# Fitting a helical minibinder to HscB

The target is HscB, a bacterial co-chaperone in iron–sulfur protein assembly. Its binding site poses a problem of mixed chemistry: a long, helical surface where leucines and aromatic rings lie among acidic, basic and amide side chains. A binder has to cover the nonpolar patches while leaving the polar groups either a partner or access to water. The design here is a 93-residue minibinder that lays two helices along this surface.

Target sequence: MREKLKAADLAEDTAEIERFNDPAWIQKTLGELDDNLESVTAELKKSYVEMAAGAARIEDELKAAFEAGDEMAYQAARIKKNMILERLRELEALQL

Starting binder sequence: SKELARLIKHHKKFIRARIRVQEFKDKIEAKDDLSDEEQEVKEEALERLEKIQEKGAEAKAEIISMRAKLAKEAIKDSKDDKKEEKEEEKDDD

The predicted pose of the binder on its target:
């Protein structure tokens, strides 16, 4: 058991060393890091676009409720808007 | 809310992605006792890593700008609501 685990650990260490000295493996890894960065960047930007679209819809709700004199709809939209403001404050605390 | 949780998750993914690039760069920089061919491979890898880091820095700046724009829009709308509410109170007095 102990010898089997030690042999497995040694084989993993050897394979890692060989890959780290392999130019093709290094370039493949760089490509994966680059692709991953690009992918997560796109996801994050999309999330901000979606949040902005949500904020715009709430603004439309406020205008419609105000023009209709619908006090209940107006207050409901105001609550949604205030929730977004609080969440934006939380997001400003996040370090990039 | 689910939107905020997703946004926080994506922020963490972005930060982790930049950290992984830096960690790999640190490993490449630490290589020593290299042949001329190995030194060339190291230098090529570092050049590419620096370009990836520049891309990450540009992405960070864009995301900060998007966050600031969204916050500015939300604050502007809040001010308009307070202004209307204040005017209505004064008219009642």
């Amino acid at each position: 058991m102990r010898e089997k685990l030690k042999a497995a650990d040694l084989a993993e260490d050897t394979a890692e060393i060989e890959r780290f000295n392999d130019p093709a493996w290094i370039q493949k890894t760089l490509g994966e890091l680059d692709d991953n960065l690009e992918s997560v960047t796109a996801e994050l930007k999309k999330s901000y676009v979606e949040m902005a679209a949500g904020a715009a819809r709430i603004e439309d709700e406020l205008k419609a409720a105000f023009e209709a004199g619908d006090e209940m709809a107006y207050q409901a939209a105001r609550i949604k808007k205030n929730m977004i403001l609080e969440r934006l404050r939380e997001l400003e605390a996040l370090q990039l | 809310s689910k939107e905020l949780a997703r946004l926080i998750k994506h922020h963490k993914k972005f930060i982790r992605a930049r950290i992984r690039v830096q960690e790999f760069k640190d490993k490449i920089e630490a290589k020593d006792d290299l042949s001329d061919e190995e030194q060339e491979v190291k230098e090529e890898a570092l050049e590419r890593l620096e370009k990836i880091q520049e891309k990450g820095a540009e992405a960070k700046a864009e995301i900060i700008s998007m966050r600031a724009k969204l916050a500015k829009e939300a604050i502007k709308d809040s001010k308009d609501d307070k202004k209307e509410e204040k005017e209505e109170e004064k008219d009642d007095d």

Every structure and every change in binding described here is computed, not measured. Each mutant is made from, and compared with, the best design so far, called the template.

## Helix 1 and the adjoining loop

The first mutant, I28A/S35E, leaves predicted binding essentially unchanged. Binder I28, in helix 1, rests against target F20, and the much smaller alanine still reaches that ring. Loop position 35 makes no lasting contact as either serine or glutamate. Elsewhere, binder V21 picks up target L33, while binder R48 loses its hydrogen bond to the backbone of target Q27. Neither mutation is kept.

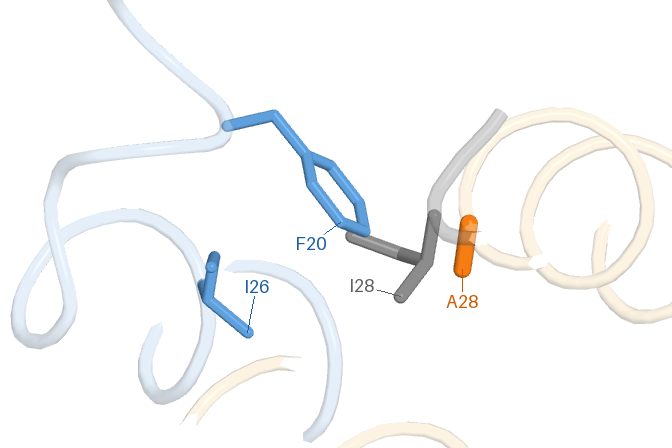
Binder mutation I28A beside target F20 and I26, with the old side chain in gray, the new one in orange and the target's residues in blue. In every panel, a dashed line is a polar contact in that particular model; a bond that most other predictions lack is treated as absent in the text.

With R20I, predicted binding stays about the same. The binder's arginine only grazes target L33 and N36, and isoleucine only grazes L33. A nonpolar side chain generally pays off when it becomes buried, and this one seems too peripheral for that. The template keeps R20.

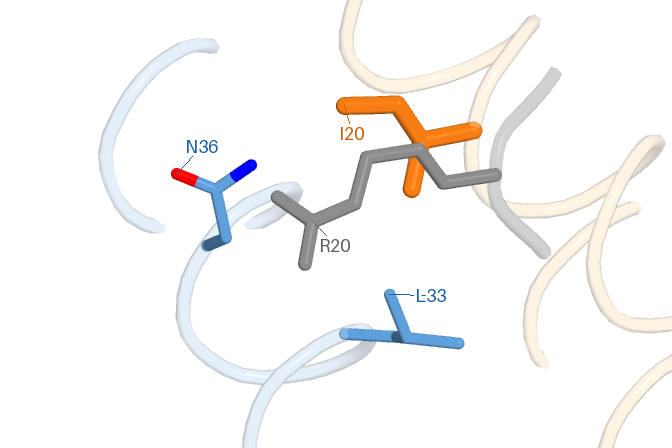
Binder mutation R20I with target L33 and N36.

F14Y makes no appreciable difference to predicted binding. Binder F14 sits among target L37, V40, T41, L44 and L96, and tyrosine holds on to all of these except T41. Binder R18 gains contact with target L37, and the bond from binder R48 to the target Q27 backbone is lost. This largely aliphatic patch appears to accept either ring, with no hydrogen bond to reward the added hydroxyl. Phenylalanine stays.

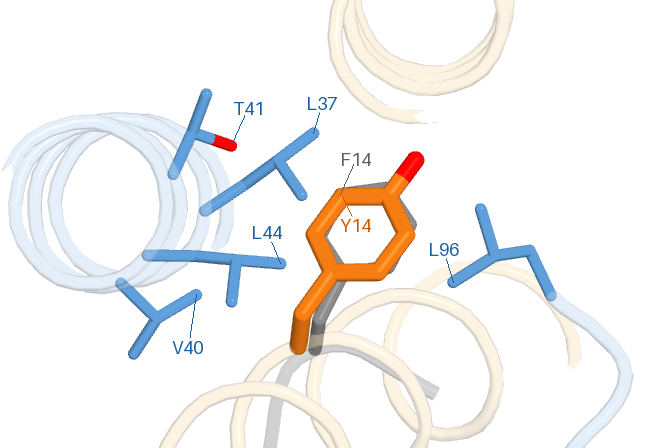
Binder mutation F14Y among target L37, V40, T41, L44 and L96.

## The far end of helix 2 and the binder's N-terminus

For I75Q, predicted binding is again level with the template. The isoleucine, on helix 2, just brushes target L85, and glutamine has no persistent partner. There is apparently little nonpolar contact to lose here, and the mutation is not carried forward.

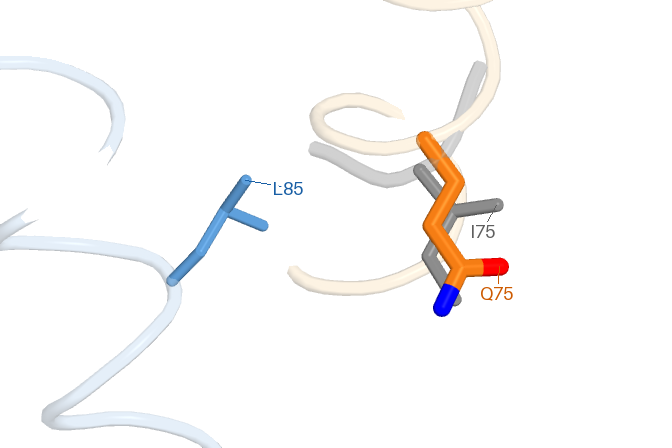
Binder mutation I75Q near target L85.

A71L has little effect on predicted binding. The binder's alanine lies at the limit of contact with target L88 and E92, whereas leucine settles against both. At the same time, binder R67 loses its contact with target E92, so the larger side chain may simply trade one interaction for another. The template retains alanine.

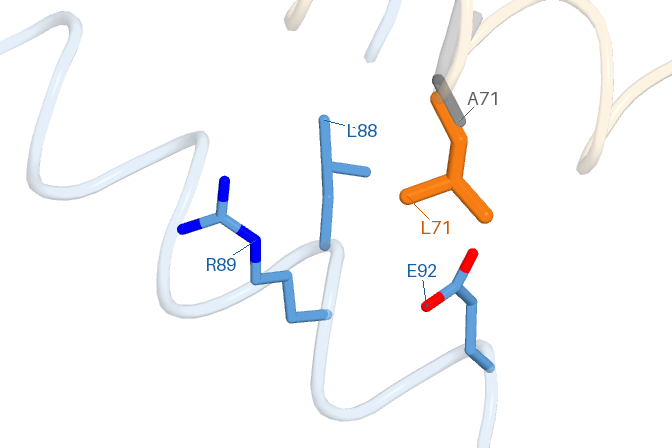
Binder mutation A71L with target L88, R89 and E92.

The double mutant M66K/L70E leaves predicted binding about where it was. Binder M66 lies against target K45 and Y48, and binder L70 against target M51, A52 and L88, but neither charged replacement holds a stable contact. Binder H11, I63 and I64 also let go of target L96. In return, binder E3 reaches target M51 and binder H11 reaches target Q95. The contacts do not explain why so much lost packing costs so little. Both mutations are set aside.

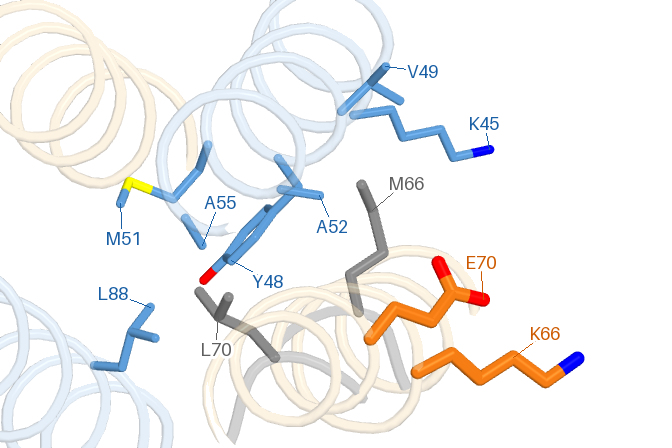
Binder mutations M66K/L70E with target K45, Y48, M51, A52 and L88 among the surrounding residues.

S1E reduces predicted binding. The binder's first residue has no regular partner as serine, and as glutamate it only skims target M83 and R87, forming no salt bridge with the arginine. Farther along, binder V21 gains contact with target L33. These small changes offer no clear cause for the decline, and the starting design remains the template.

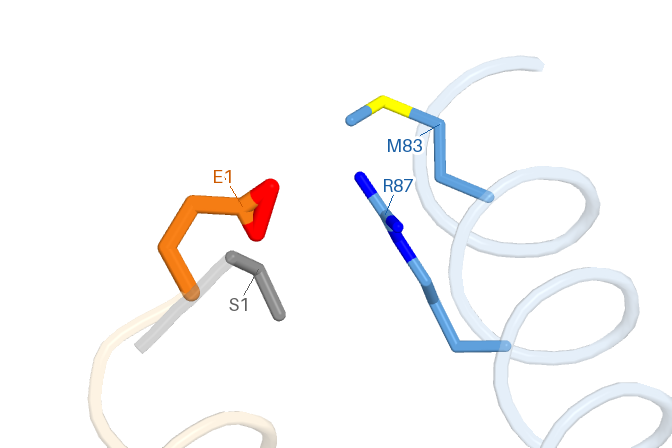
Binder mutation S1E near target M83 and R87.

## Around target Y48 and the polar rim

H11T/R67N improves predicted binding. In the template, binder H11 touches target L44, Y48, L94 and L96 and hydrogen-bonds to Y48. Binder R67, on the other helix, lies along target Y48, L91 and E92 and bonds to the backbone of L91. In the mutant, threonine sits against target L91, while asparagine takes over the hydrogen bond to target Y48 and contacts both that ring and target L88. Binder K60 also gains a bond to the target Q95 backbone, and binder E3 and A71 meet target M51 and L88, respectively.

Shorter side chains may let the helices seat more comfortably around the target's tyrosine while still giving it a polar partner. Because the mutations arrive together, neither can take the credit alone. Both enter the template.

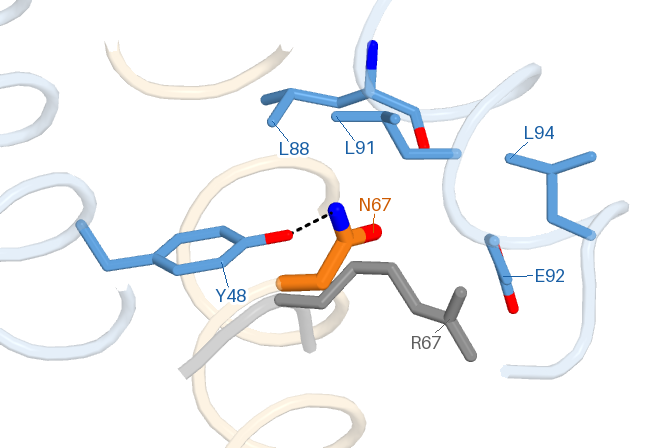
Binder mutation R67N with target Y48, L88, L91, E92 and L94.

On this template, K13R leaves predicted binding effectively unchanged. The binder's lysine touches target V40 and forms a salt bridge with target E43, whereas arginine keeps only the V40 contact. Ion pairs near a protein surface compete with water, which may be why this one seems dispensable. K13 is retained.

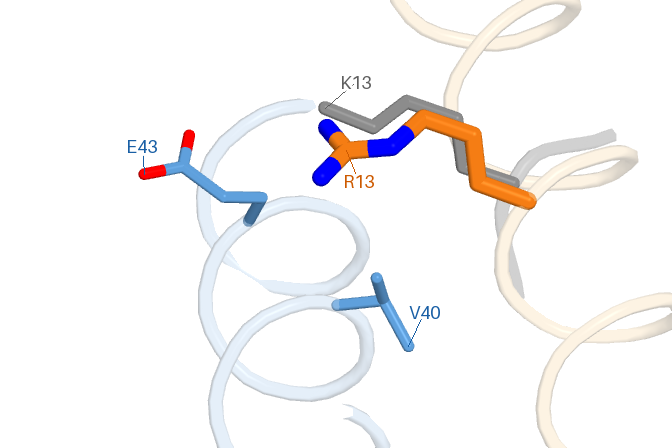
Binder mutation K13R beside target V40 and E43.

D81Y brings no real change in predicted binding. In the current template, this helix 2 aspartate makes only glancing contact with target K81. Tyrosine instead leans on target L62, but the new nonpolar contact at the edge of the site brings no evident benefit, and the mutation is dropped.

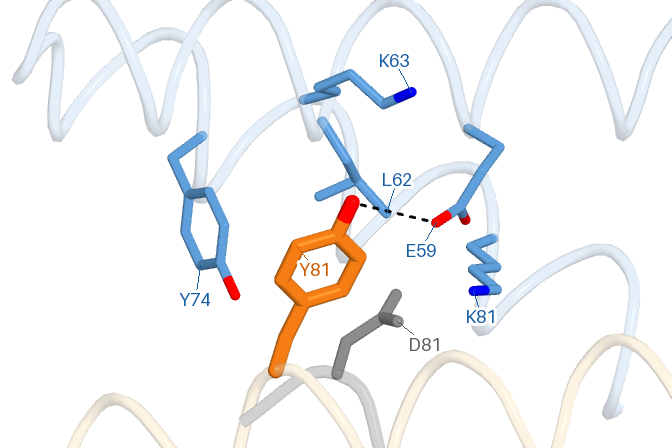
Binder mutation D81Y with target E59, L62, K63, Y74 and K81.

## Helix 2 and the target's C-terminal region

With L70V/A71V, predicted binding holds roughly steady. Valine at binder position 70 keeps target A52 and L88 but no longer reaches M51, and valine at 71 touches target L88 just as alanine does in this template. Binder I75 loses contact with target L85. This stretch again seems tolerant of changes in side-chain shape, and the template stays as it is.

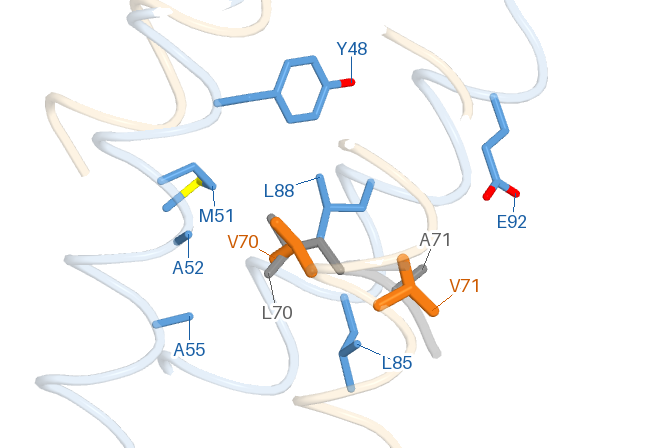
Binder mutations L70V/A71V with nearby target residues including M51, A52, L85 and L88.

I52V/N67F lowers predicted binding. Binder position 52 contacts target D34 with either side chain. At position 67, phenylalanine touches target L91 but gives up the asparagine's contacts with target Y48 and L88, including the hydrogen bond to the tyrosine.

The surroundings shift too. Target Y48 gains a bond to the backbone of binder M66 and a contact with binder L70, but loses binder I63. Binder A59 and I75 part from target T41 and L85. A bulky ring disturbing a compact polar fit is a plausible cause, although a contribution from I52V cannot be excluded. Neither mutation is kept.

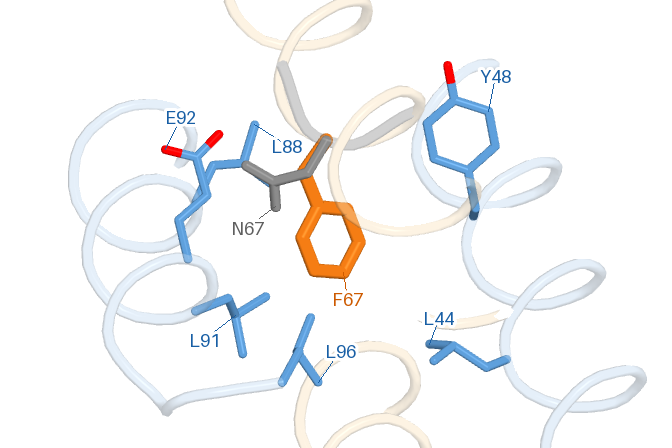
Binder mutation N67F among target L44, Y48, L88, L91, E92 and L96.

K60R gives improved predicted binding. Lysine and arginine at this binder position both hydrogen-bond to the backbone of target Q95, and arginine gives up the lysine's contact with target L96. The gains appear elsewhere: binder F14 and I64 now lie against target Q95, and binder N67 adds a bond to the backbone of target L88, although binder A71 loses touch with that leucine. Arginine's broad guanidinium group suits backbone carbonyls, and it may hold the target's C-terminus where other binder residues can reach it. K60R joins H11T/R67N in the template.

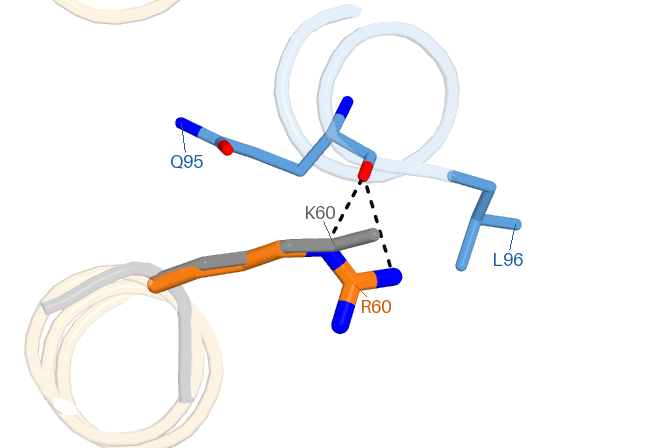
Binder mutation K60R with target Q95 and L96.

For A59I/N67Y, predicted binding is reduced. Isoleucine at binder position 59 keeps target T41 and adds L37. Tyrosine at 67 contacts target Y48, L91 and L96, but despite its hydroxyl it reproduces neither the bond to Y48 nor the bond to the L88 backbone. Target Q95 also loses its hydrogen bond from binder R60 and its contact with binder F14. New helix 1 contacts with target L44, I84 and L94 evidently do not compensate.

Both aromatic replacements of N67 thus accompany a decline. This suggests that the position prefers a small polar residue, though neither replacement is tested alone. The template is unaltered.

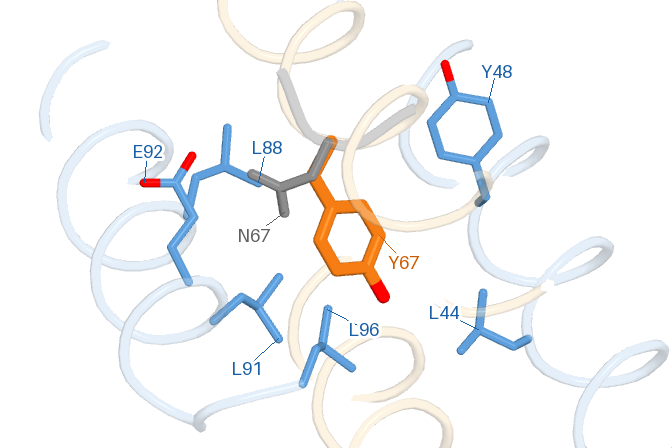
Binder mutation N67Y among target L44, Y48, L88, L91, E92 and L96.

## The early turns of helix 1 and their neighbors

I8G/A71M leaves predicted binding much the same. Binder I8 rests on target R87, while glycine has only fleeting contact with target R87 and L91. On helix 2, methionine reaches target L85, L88 and R89, a patch that alanine hardly engages, and binder L4 gains target I84. The added packing may offset the lost side chain and glycine's poor helix propensity, or both mutations may be nearly neutral. The pair is not adopted.

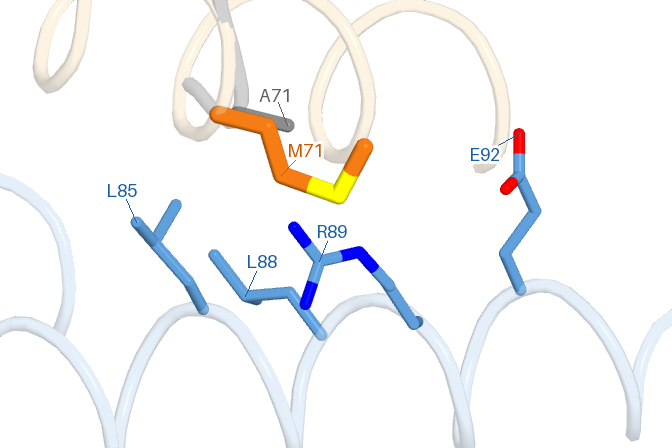
Binder mutation A71M with target L85, L88, R89 and E92.

H10Y has no clear effect on predicted binding. Both rings lie against target E43 and L44, but tyrosine lacks the histidine's hydrogen bond to target S47. Binder K13 loses its salt bridge to target E43, binder R6 comes near the like charge of target K46, and binder R20 gains contact with target L33. The polar changes look unfavorable, yet they seem to carry little weight on this rim. H10 stays.

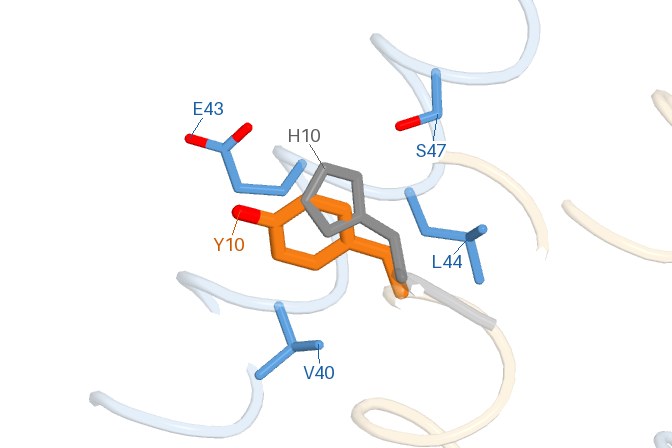
Binder mutation H10Y beside target V40, E43, L44 and S47.

With T11M, predicted binding falls. In this template, binder T11 contacts target L91 and L94. Methionine keeps L91 and extends to target L44, Y48 and L96, as the original histidine does. Meanwhile, binder F14 loses target Q95 and binder N67 no longer nestles against target L88. A long side chain here probably crowds its neighbors out of a better arrangement, so touching more of the target need not help. Threonine is retained.

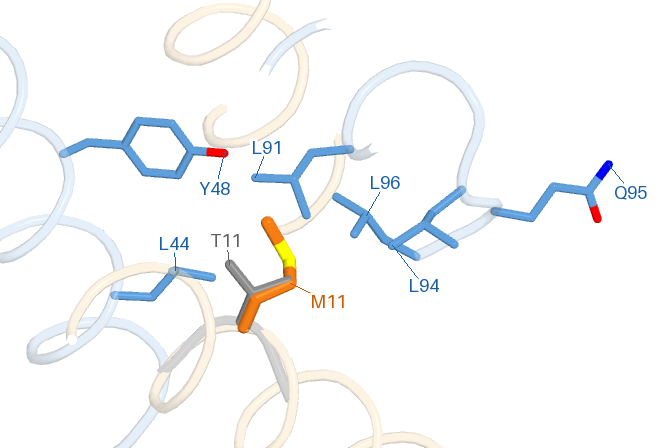
Binder mutation T11M among target L44, Y48, L91, L94, Q95 and L96.

## The whole interface

The best design overall carries H11T/K60R/R67N. Its predicted binding is improved over that of the starting design, and its interface is modelled with confidence.

Final binder sequence: SKELARLIKHTKKFIRARIRVQEFKDKIEAKDDLSDEEQEVKEEALERLEKIQEKGAEARAEIISMNAKLAKEAIKDSKDDKKEEKEEEKDDD

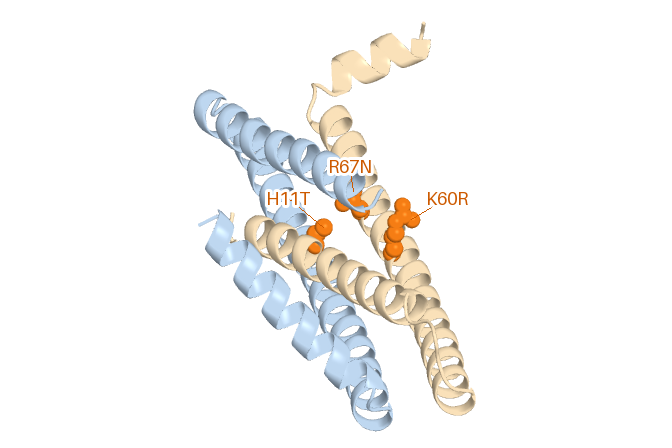
The final complex, with the target in pale blue, the binder in pale orange and the side chains changed by H11T/K60R/R67N as orange spheres.

The predictions favor a compact fit around target Y48 and the target's C-terminal residues. On the binder, that means a small side chain such as threonine at 11, together with a short polar one such as asparagine at 67, which can bond to target Y48 and the L88 backbone. At 60, facing the target Q95 backbone, arginine is favored over lysine, the one gain traced to a single mutation.

The modelled nonpolar interface rests on binder L7 and I63 near target Y48, an aromatic ring at binder position 14 against target L37, V40 and L44, and binder F24 against target F20, W25 and L30. Of these positions, only 14 is varied, and it accepts phenylalanine or tyrosine. Binder R6, K55 and E62 add salt bridges to target E50, D34 and K45, though their contribution is likewise untested.

The predictions argue against methionine at binder position 11, glutamate at position 1 and, with less certainty, aromatic rings at 67. Extra nonpolar contact from position 71 or 81 shows no clear benefit. What they favor is a side chain sized so that it and its neighbors can all reach their partners.